# Design review: a minibinder for a DUF86 domain-containing protein

An aspartate marks this site on the target, a DUF86 domain-containing protein. It sits beside a largely hydrophobic helical surface and hydrogen-bonds to the backbone at the start of helix 1 of a 63-residue, three-helix minibinder. All structures and binding outcomes here are predictions, with no experimental measurements behind them.

Target sequence: MPRRPEELLGDVLAAVAAIRAYTREGKRAFLHNPMARDAVIARILQIGEAVKAAQAGGLELERLAPEVPWPQIAGMRDVLSHQYWRTDPEIVWAVVEKDLKPLAAAIRRIRRRRQPT

Starting binder: MSQFEILYAIGKLIKEFGVEEDEVEKFIQEVKDEHKDEDDEDVVFKKIAKALKEYIKKLKKAQ

Backbone model:
């Protein structure tokens, strides 16, 4: 049974919250913890899966929040392997530091617009 | 600009075009070195994203 858009958007928010928990000790701890890096990448891939599924279910994410790079997020599993993130963990940290809040804000805005007054 | 785009572009170079991981690291470091005097980290990330997209574009033409 296909997941409803509201459940998939909730999955994105849950993954963002998980990433924040894995990284609460800051950049230095993250850069020295391969397990945290693996966990963050896994959650980024989960976000991509949820986004892809929401789009397949008809949610017009690119129209609703054009500031977010939905195609790249949705396609992340197609281009990443668990080996790459060991190459430059600072880029993964930059996603954590700079992109999760805007993503969560966009998701929350979309959810609010879908709710009856 | 989003760092998701940088992460996606790096993955594409490695997985789709077979560029070695250390070559991608070296390329990114060269862009960082060209902008070492830039105080705004976001500007540096924009330059990295642009350079990676151009790299991918060159490899597509070579196919």
């Amino acid at each position: 049974m296909p997941r409803r858009p509201e459940e998939l958007l909730g999955d994105v928010l849950a993954a963002v919250a998980a990433i924040r928990a894995y990284t609460r000790e800051g950049k230095r701890a993250f850069l020295h913890n391969p397990m945290a890096r693996d966990a963050v990448i896994a959650r980024i891939l989960q976000i991509g899966e949820a986004v892809k599924a929401a789009q397949a279910g008809g949610l017009e994410l690119e129209r609703l929040a054009p500031e977010v790079p939905w195609p790249q997020i949705a396609g992340m599993r197609d281009v990443l392997s668990h080996q790459y993130w060991r190459t430059d963990p600072e880029i993964v940290w930059a996603v954590v530091e700079k992109d999760l809040k805007p993503l969560a804000a966009a998701i929350r805005r979309i959810r609010r617009r879908r709710q009856p007054t | 600009m989003s760092q998701f785009e940088i992460l996606y572009a790096i993955g594409k170079l490695i997985k789709e075009f077979g560029v070695e991981e250390d070559e991608v690291e070296k390329f990114i470091q060269e862009v960082k070195d060209e902008h070492k005097d830039e105080d705004d980290e976001d500007v540096v990330f924009k330059k990295i994203a642009k350079a990676l997209k151009e790299y991918i574009k060159k490899l597509k033409k070579a196919q």

## p.Phe4Gly/p.Gly11Ile

In silico, the affinity of p.Phe4Gly/p.Gly11Ile declines sharply relative to the starting design. Binder Phe4 originally lies against target Ile73, Met76, Val95 and Leu103, while binder Gly11 grazes target Val79 and Leu80. The variant cannot be placed reliably. Emptying one site and crowding the other could each be responsible.

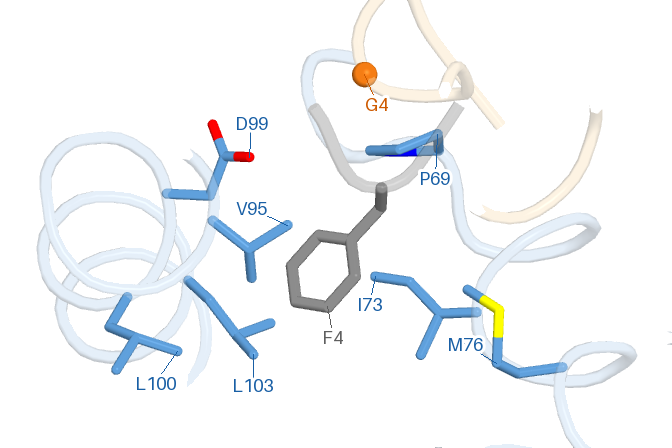
The p.Phe4Gly edit is overlaid on the starting pose, old side chain gray and new residue orange, with target residues including Ile73, Met76 and Val95 blue. Throughout, dashed lines are the polar contacts of just the one model drawn; only those that persist from model to model count as bonds in the text.

## p.Ser2Leu

The p.Ser2Leu edit is predicted to be favorable for binding, and this variant becomes the current lead. Binder Ser2 rests on target Pro69, whereas leucine only brushes target Asp99. The benefit may be indirect, since binder Met1 now settles against target Val68, Pro69 and Asp99.

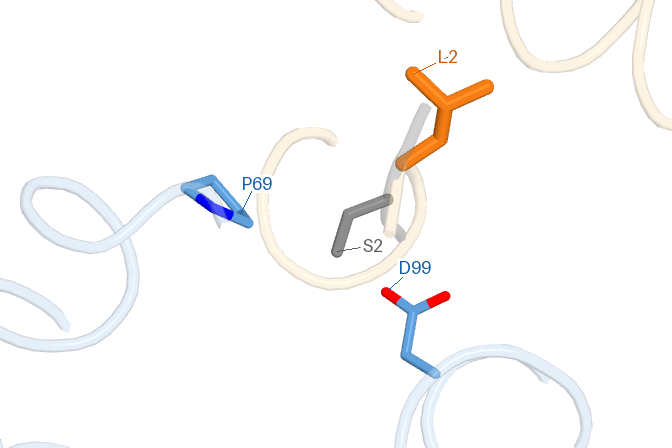
The p.Ser2Leu edit is shown with target Pro69 and Asp99.

## p.Gln3Met/p.Leu7Gln/p.Glu25Lys/p.Glu41Arg

For this variant, predicted affinity falls relative to the current lead. Binder Leu7, in helix 1, sits among target Ile44, Met76, Leu80, Ile91 and Val95. Glutamine keeps only part of that contact and hydrogen-bonds to target Thr87, plausibly a poor trade on a nonpolar surface. In helix 3, binder Arg41 pairs with target Glu97 but faces the like charge of Lys98, the glutamate's former partner. Binder Met3 adds target Ile91, and binder Lys25 finds no lasting partner. No single cause is isolated.

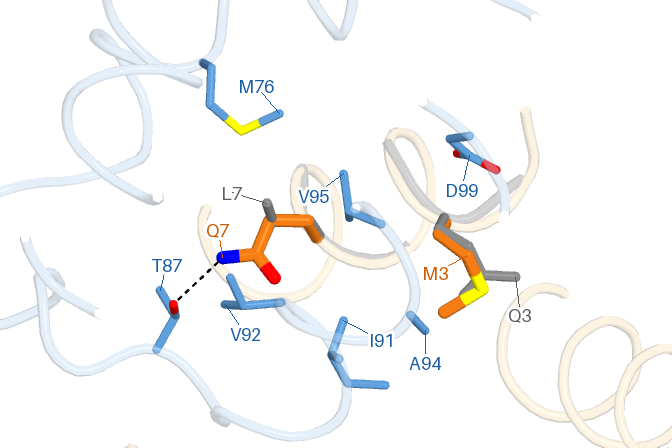
The p.Leu7Gln/p.Gln3Met edits appear with target Met76, Thr87, Ile91 and Val95.

## p.Met1Tyr/p.Gln3Lys

The binder with p.Met1Tyr/p.Gln3Lys is predicted to underperform the current lead. At its N terminus, Tyr1 adds hydrogen bonds to target Asp99 and Pro102, and its Lys3 keeps glutamine's contacts. Binder Glu41, however, loses its salt bridge to target Lys98. Placing a positive charge beside that lysine may hurt, although either edit could be at fault.

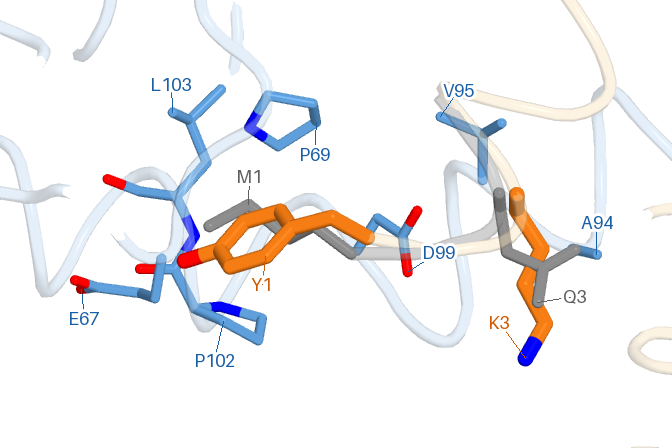
The p.Met1Tyr/p.Gln3Lys edits appear with target Glu67, Pro69, Asp99 and Pro102.

## p.Gln3Tyr/p.Glu21Pro

As far as predicted binding goes, p.Gln3Tyr/p.Glu21Pro is beneficial, and both edits carry forward. Binder Tyr3 keeps glutamine's contacts with target Ala94, Val95, Lys98 and Asp99, perhaps covering them better with its ring. In helix 2, binder Pro21 gives up a hydrogen bond to target Thr87 but may stiffen the backbone. The credit cannot be divided. Binder Glu41 again loses its salt bridge, which therefore appears dispensable.

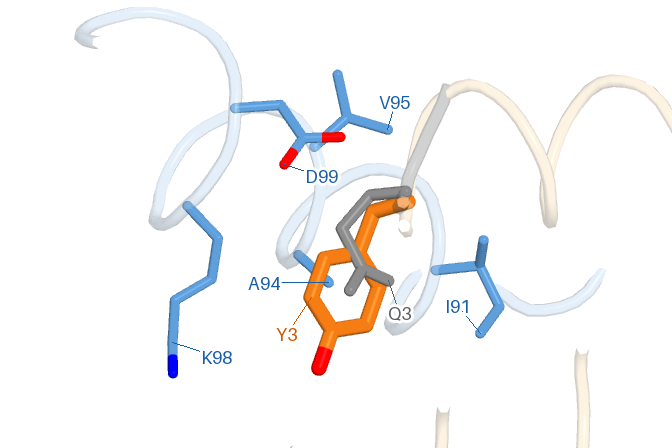
The p.Gln3Tyr edit is shown with target Ala94, Val95, Lys98 and Asp99.

## p.Met1Lys/p.Tyr3Asn/p.Tyr8Trp/p.Lys12Phe

The computed verdict on these edits is a loss. Binder Lys1 abandons the patch that methionine covers, including target Val68, Pro69, Pro102 and Leu103. Binder Asn3 gains a hydrogen bond to target Asp99 but leaves Lys98. Binder Trp8 loses target Gly75, while binder Phe12 stays on target Val79. Reduced nonpolar coverage is a likely contributor.

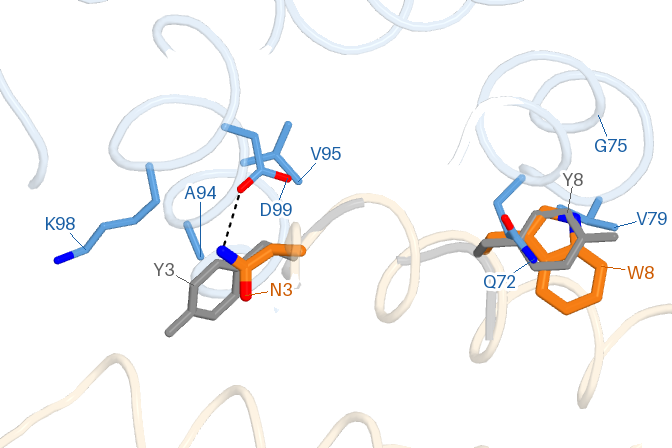
The p.Tyr3Asn/p.Tyr8Trp edits appear with target Gln72, Gly75, Lys98 and Asp99.

## p.Lys12Tyr/p.Lys61Ala

In silico, the affinity of p.Lys12Tyr/p.Lys61Ala is on par with the current lead, which stays unchanged. At binder position 12, a ring seems to serve target Val79 as well as lysine's hydrocarbon stem does. Binder position 61, in helix 3, has no persistent contact either way.

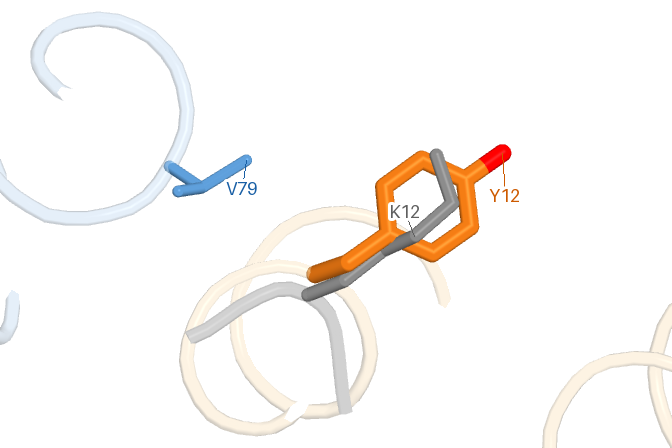
The p.Lys12Tyr edit is shown beside target Val79.

## p.Gly11Val

The p.Gly11Val edit is predicted to be strongly unfavorable for binding. Where glycine only skims the surface, valine presses on target Val79 and His82. Binder Leu7 loses target Met76 and Val95, and binder Tyr8 loses target Gly75. The branched side chain probably acts as a wedge that unseats helix 1, which would also fit the earlier loss involving isoleucine here.

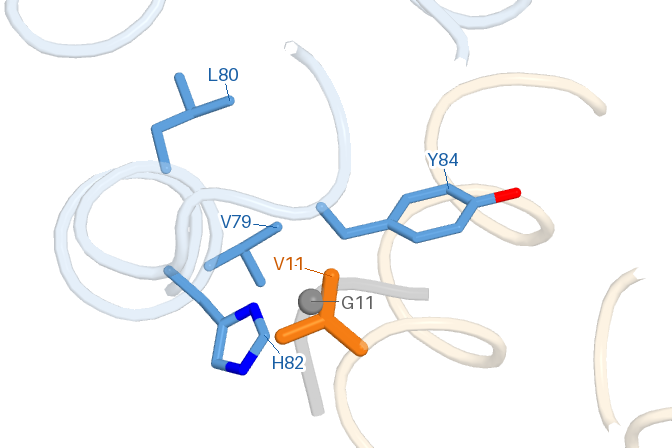
The p.Gly11Val edit is shown with target Val79, Leu80, His82 and Tyr84.

## p.Phe4Leu/p.Lys12Tyr

For p.Phe4Leu/p.Lys12Tyr, modelled affinity stays level, and neither edit is adopted. Binder Leu4 no longer reaches target Leu100 or Leu103 but keeps Ile73, Val95 and the backbone bond to Asp99, so a smaller hydrophobe apparently suffices. Binder Tyr12 again meets target Val79.

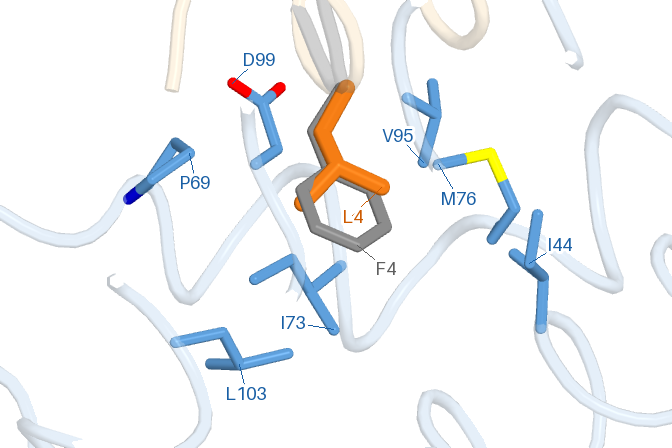
The p.Phe4Leu edit is shown with target Ile73, Val95, Asp99 and Leu103.

## p.Leu2Ile/p.Lys12Tyr

The binder with p.Leu2Ile/p.Lys12Tyr is expected to match the current lead and does not replace it. Either isomer at binder position 2 only grazes target Asp99, and position 12 retains target Val79, so the interface changes little.

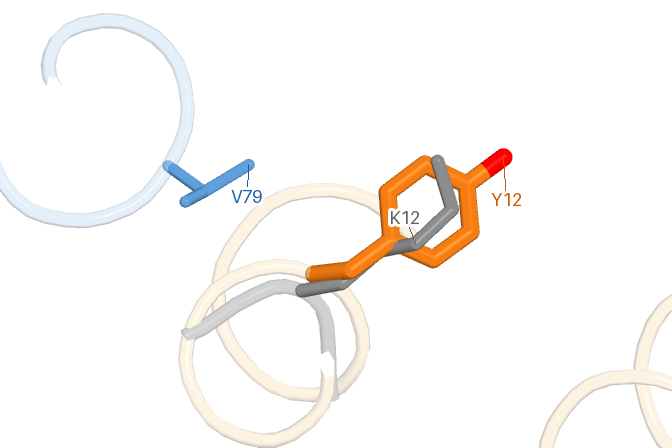
The p.Lys12Tyr edit is drawn with target Val79.

## p.Leu2Ile/p.Phe4Leu

As far as computed binding goes, p.Leu2Ile/p.Phe4Leu is neutral, and the current lead stands. Binder Ile2 remains peripheral, while binder Leu4 again holds target Ile73 and Val95 without phenylalanine's longer reach.

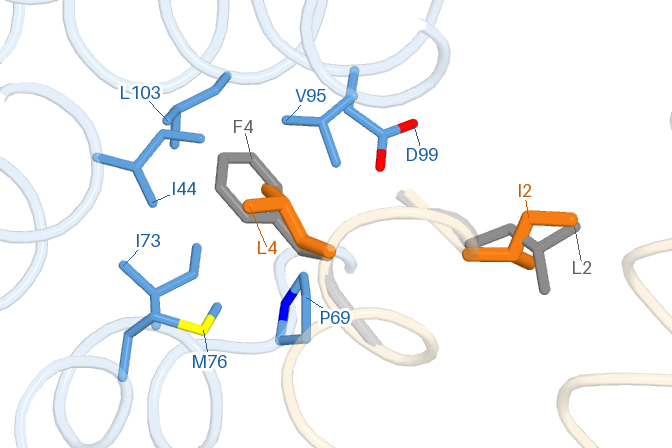
The p.Phe4Leu/p.Leu2Ile edits appear with target Pro69, Ile73, Val95 and Asp99.

## p.Lys50Ile

The predicted verdict on p.Lys50Ile is neutral, and the edit is dropped. Neither residue at this helix 3 position engages the target consistently, so the added hydrophobic surface presumably has nothing there to bury.

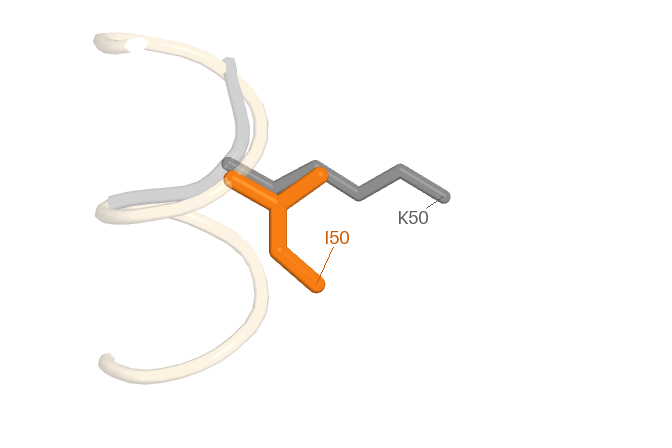
The p.Lys50Ile edit is shown with no target residue near enough to draw.

## p.Phe4Tyr/p.Leu7Tyr/p.Ile10Val/p.Phe45Arg

In silico, this variant's affinity declines steeply relative to the current lead. Binder Tyr4 and Tyr7 both contact target Met76 and Val95, bringing hydroxyls into nonpolar surroundings with no new hydrogen bond to repay burial. Binder Val10 loses target Tyr84 and scarcely reaches Ile91, which binder Arg45 leaves altogether. Buried polarity and thinner packing may both contribute.

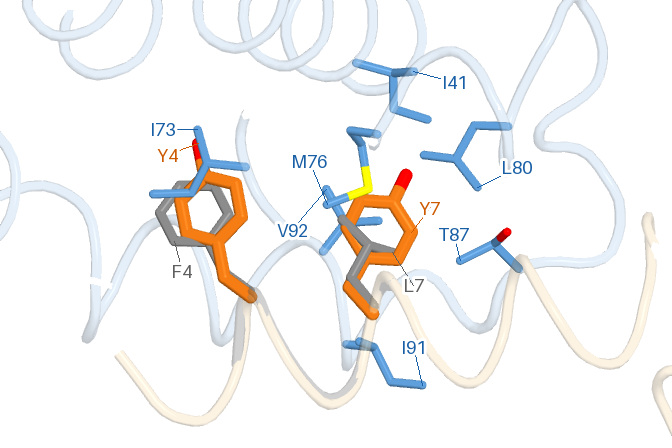
The p.Phe4Tyr/p.Leu7Tyr edits appear with target Ile73, Met76, Leu80 and Ile91.

## p.Glu5Lys/p.Glu25Ala

The p.Glu5Lys/p.Glu25Ala pair is predicted to be neutral for binding and is not kept. Binder position 5 stays on target Pro69 despite the charge reversal. Binder Ala25 sits more firmly on target Thr87, and binder Asp22 gains a salt bridge to target Arg86. The contacts do not explain why these additions bring no benefit.

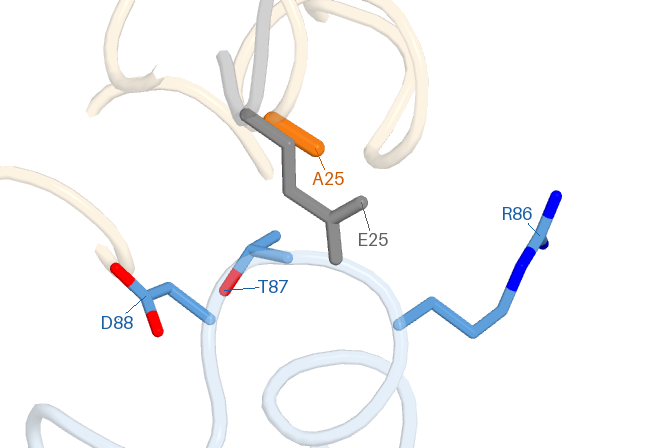
The p.Glu25Ala edit is shown with target Arg86, Thr87 and Asp88.

## p.Phe4Tyr/p.Tyr8Met/p.Ile10Phe/p.Lys12Met

For this variant, computed affinity falls relative to the current lead. Binder Met8 preserves tyrosine's partners, binder Phe10 trades target Tyr84 for Thr87 and Asp88, and binder Met12 loosens from target Val79. Binder Tyr4 again swaps target Leu100 and Leu103 for Met76. Its hydroxyl remains a suspect, though that edit is never tested alone.

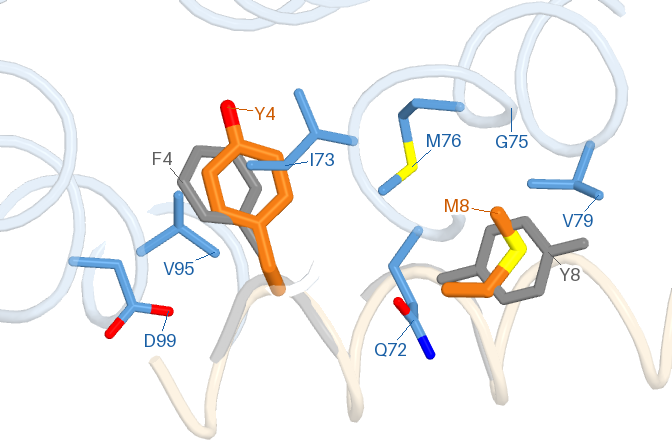
The p.Phe4Tyr/p.Tyr8Met edits appear with target Gln72, Ile73, Met76 and Val79.

## p.Phe4Leu/p.Glu25Lys/p.Phe27Leu/p.Phe45Tyr

The binder with these edits is predicted to outbind the current lead and replaces it. In helix 3, binder Tyr45 keeps target Ile91 and adds a hydrogen bond to Asp88. Binder Lys25 rests on target Thr87, and removing glutamate near Asp88 may ease repulsion. Binder Leu27 makes no stable target contact, and Leu4 behaves as in the neutral variants. Positions 25 and 45 are plausible contributors, but neither is isolated, and Lys25 also occurs in an earlier losing variant.

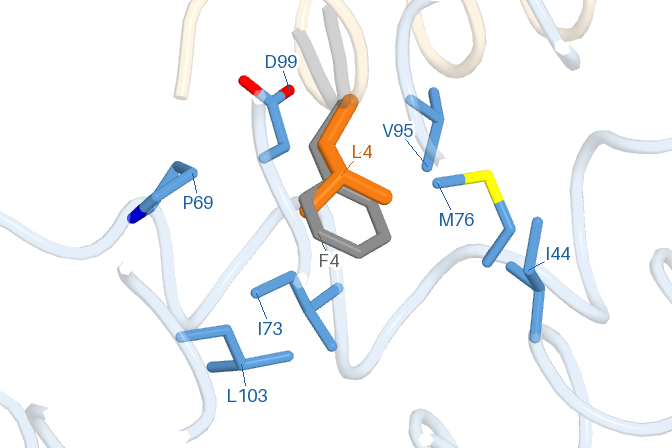
The p.Phe4Leu edit is drawn with target Ile73, Met76, Val95 and Asp99.

## p.Ser2Leu/p.Gln3Tyr/p.Phe4Leu/p.Glu21Pro/p.Glu25Lys/p.Phe27Leu/p.Phe45Tyr

These accumulated edits make the best design overall. Its interface is modelled with confidence, and it is predicted to bind far better than the starting design.

Final binder: MLYLEILYAIGKLIKEFGVEPDEVKKLIQEVKDEHKDEDDEDVVYKKIAKALKEYIKKLKKAQ

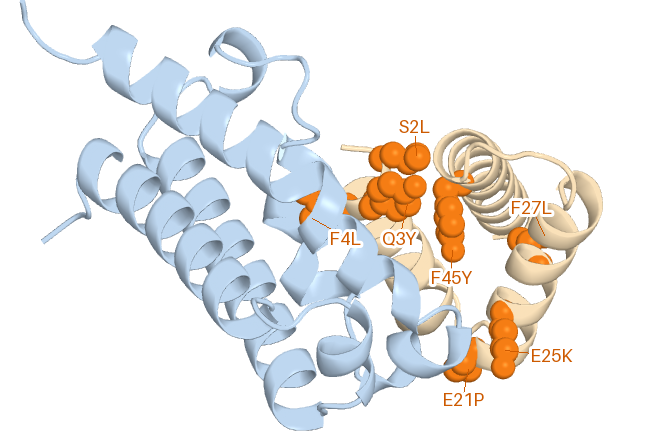
The final complex shows the target in pale blue and the binder in pale orange, with side chains that differ from the start as orange spheres.

## What this target wants

The predictions favor a closely seated helix 1, with the backbone at binder positions 3 and 4 hydrogen-bonded to target Asp99. Its nonpolar center is leucine or phenylalanine at position 4, against target Ile73 and Val95, and leucine at 7, against target Met76, Leu80 and Ile91. Around these, the favored designs carry methionine at 1 over the target's Pro69 patch, tyrosine at 3 beside target Lys98, and tyrosine at 8 across target Gly75. Glycine at binder position 11 appears to permit the close approach.

At the rim, the predictions favor binder Pro21, Lys25 and Tyr45 facing target Arg86, Thr87 and Asp88, although each is supported only in combination. Binder position 2 does better with leucine than serine and accepts isoleucine, while positions 5, 12, 50 and 61 show room for change.

The clearest thing to avoid is a branched side chain at binder position 11. Combined edits also caution against glycine at 4, polar groups at 4 or 7, and lysine at 1 or 3. Extra hydrogen bonds and salt bridges do not reliably improve predicted binding, so preserving the nonpolar fit comes first.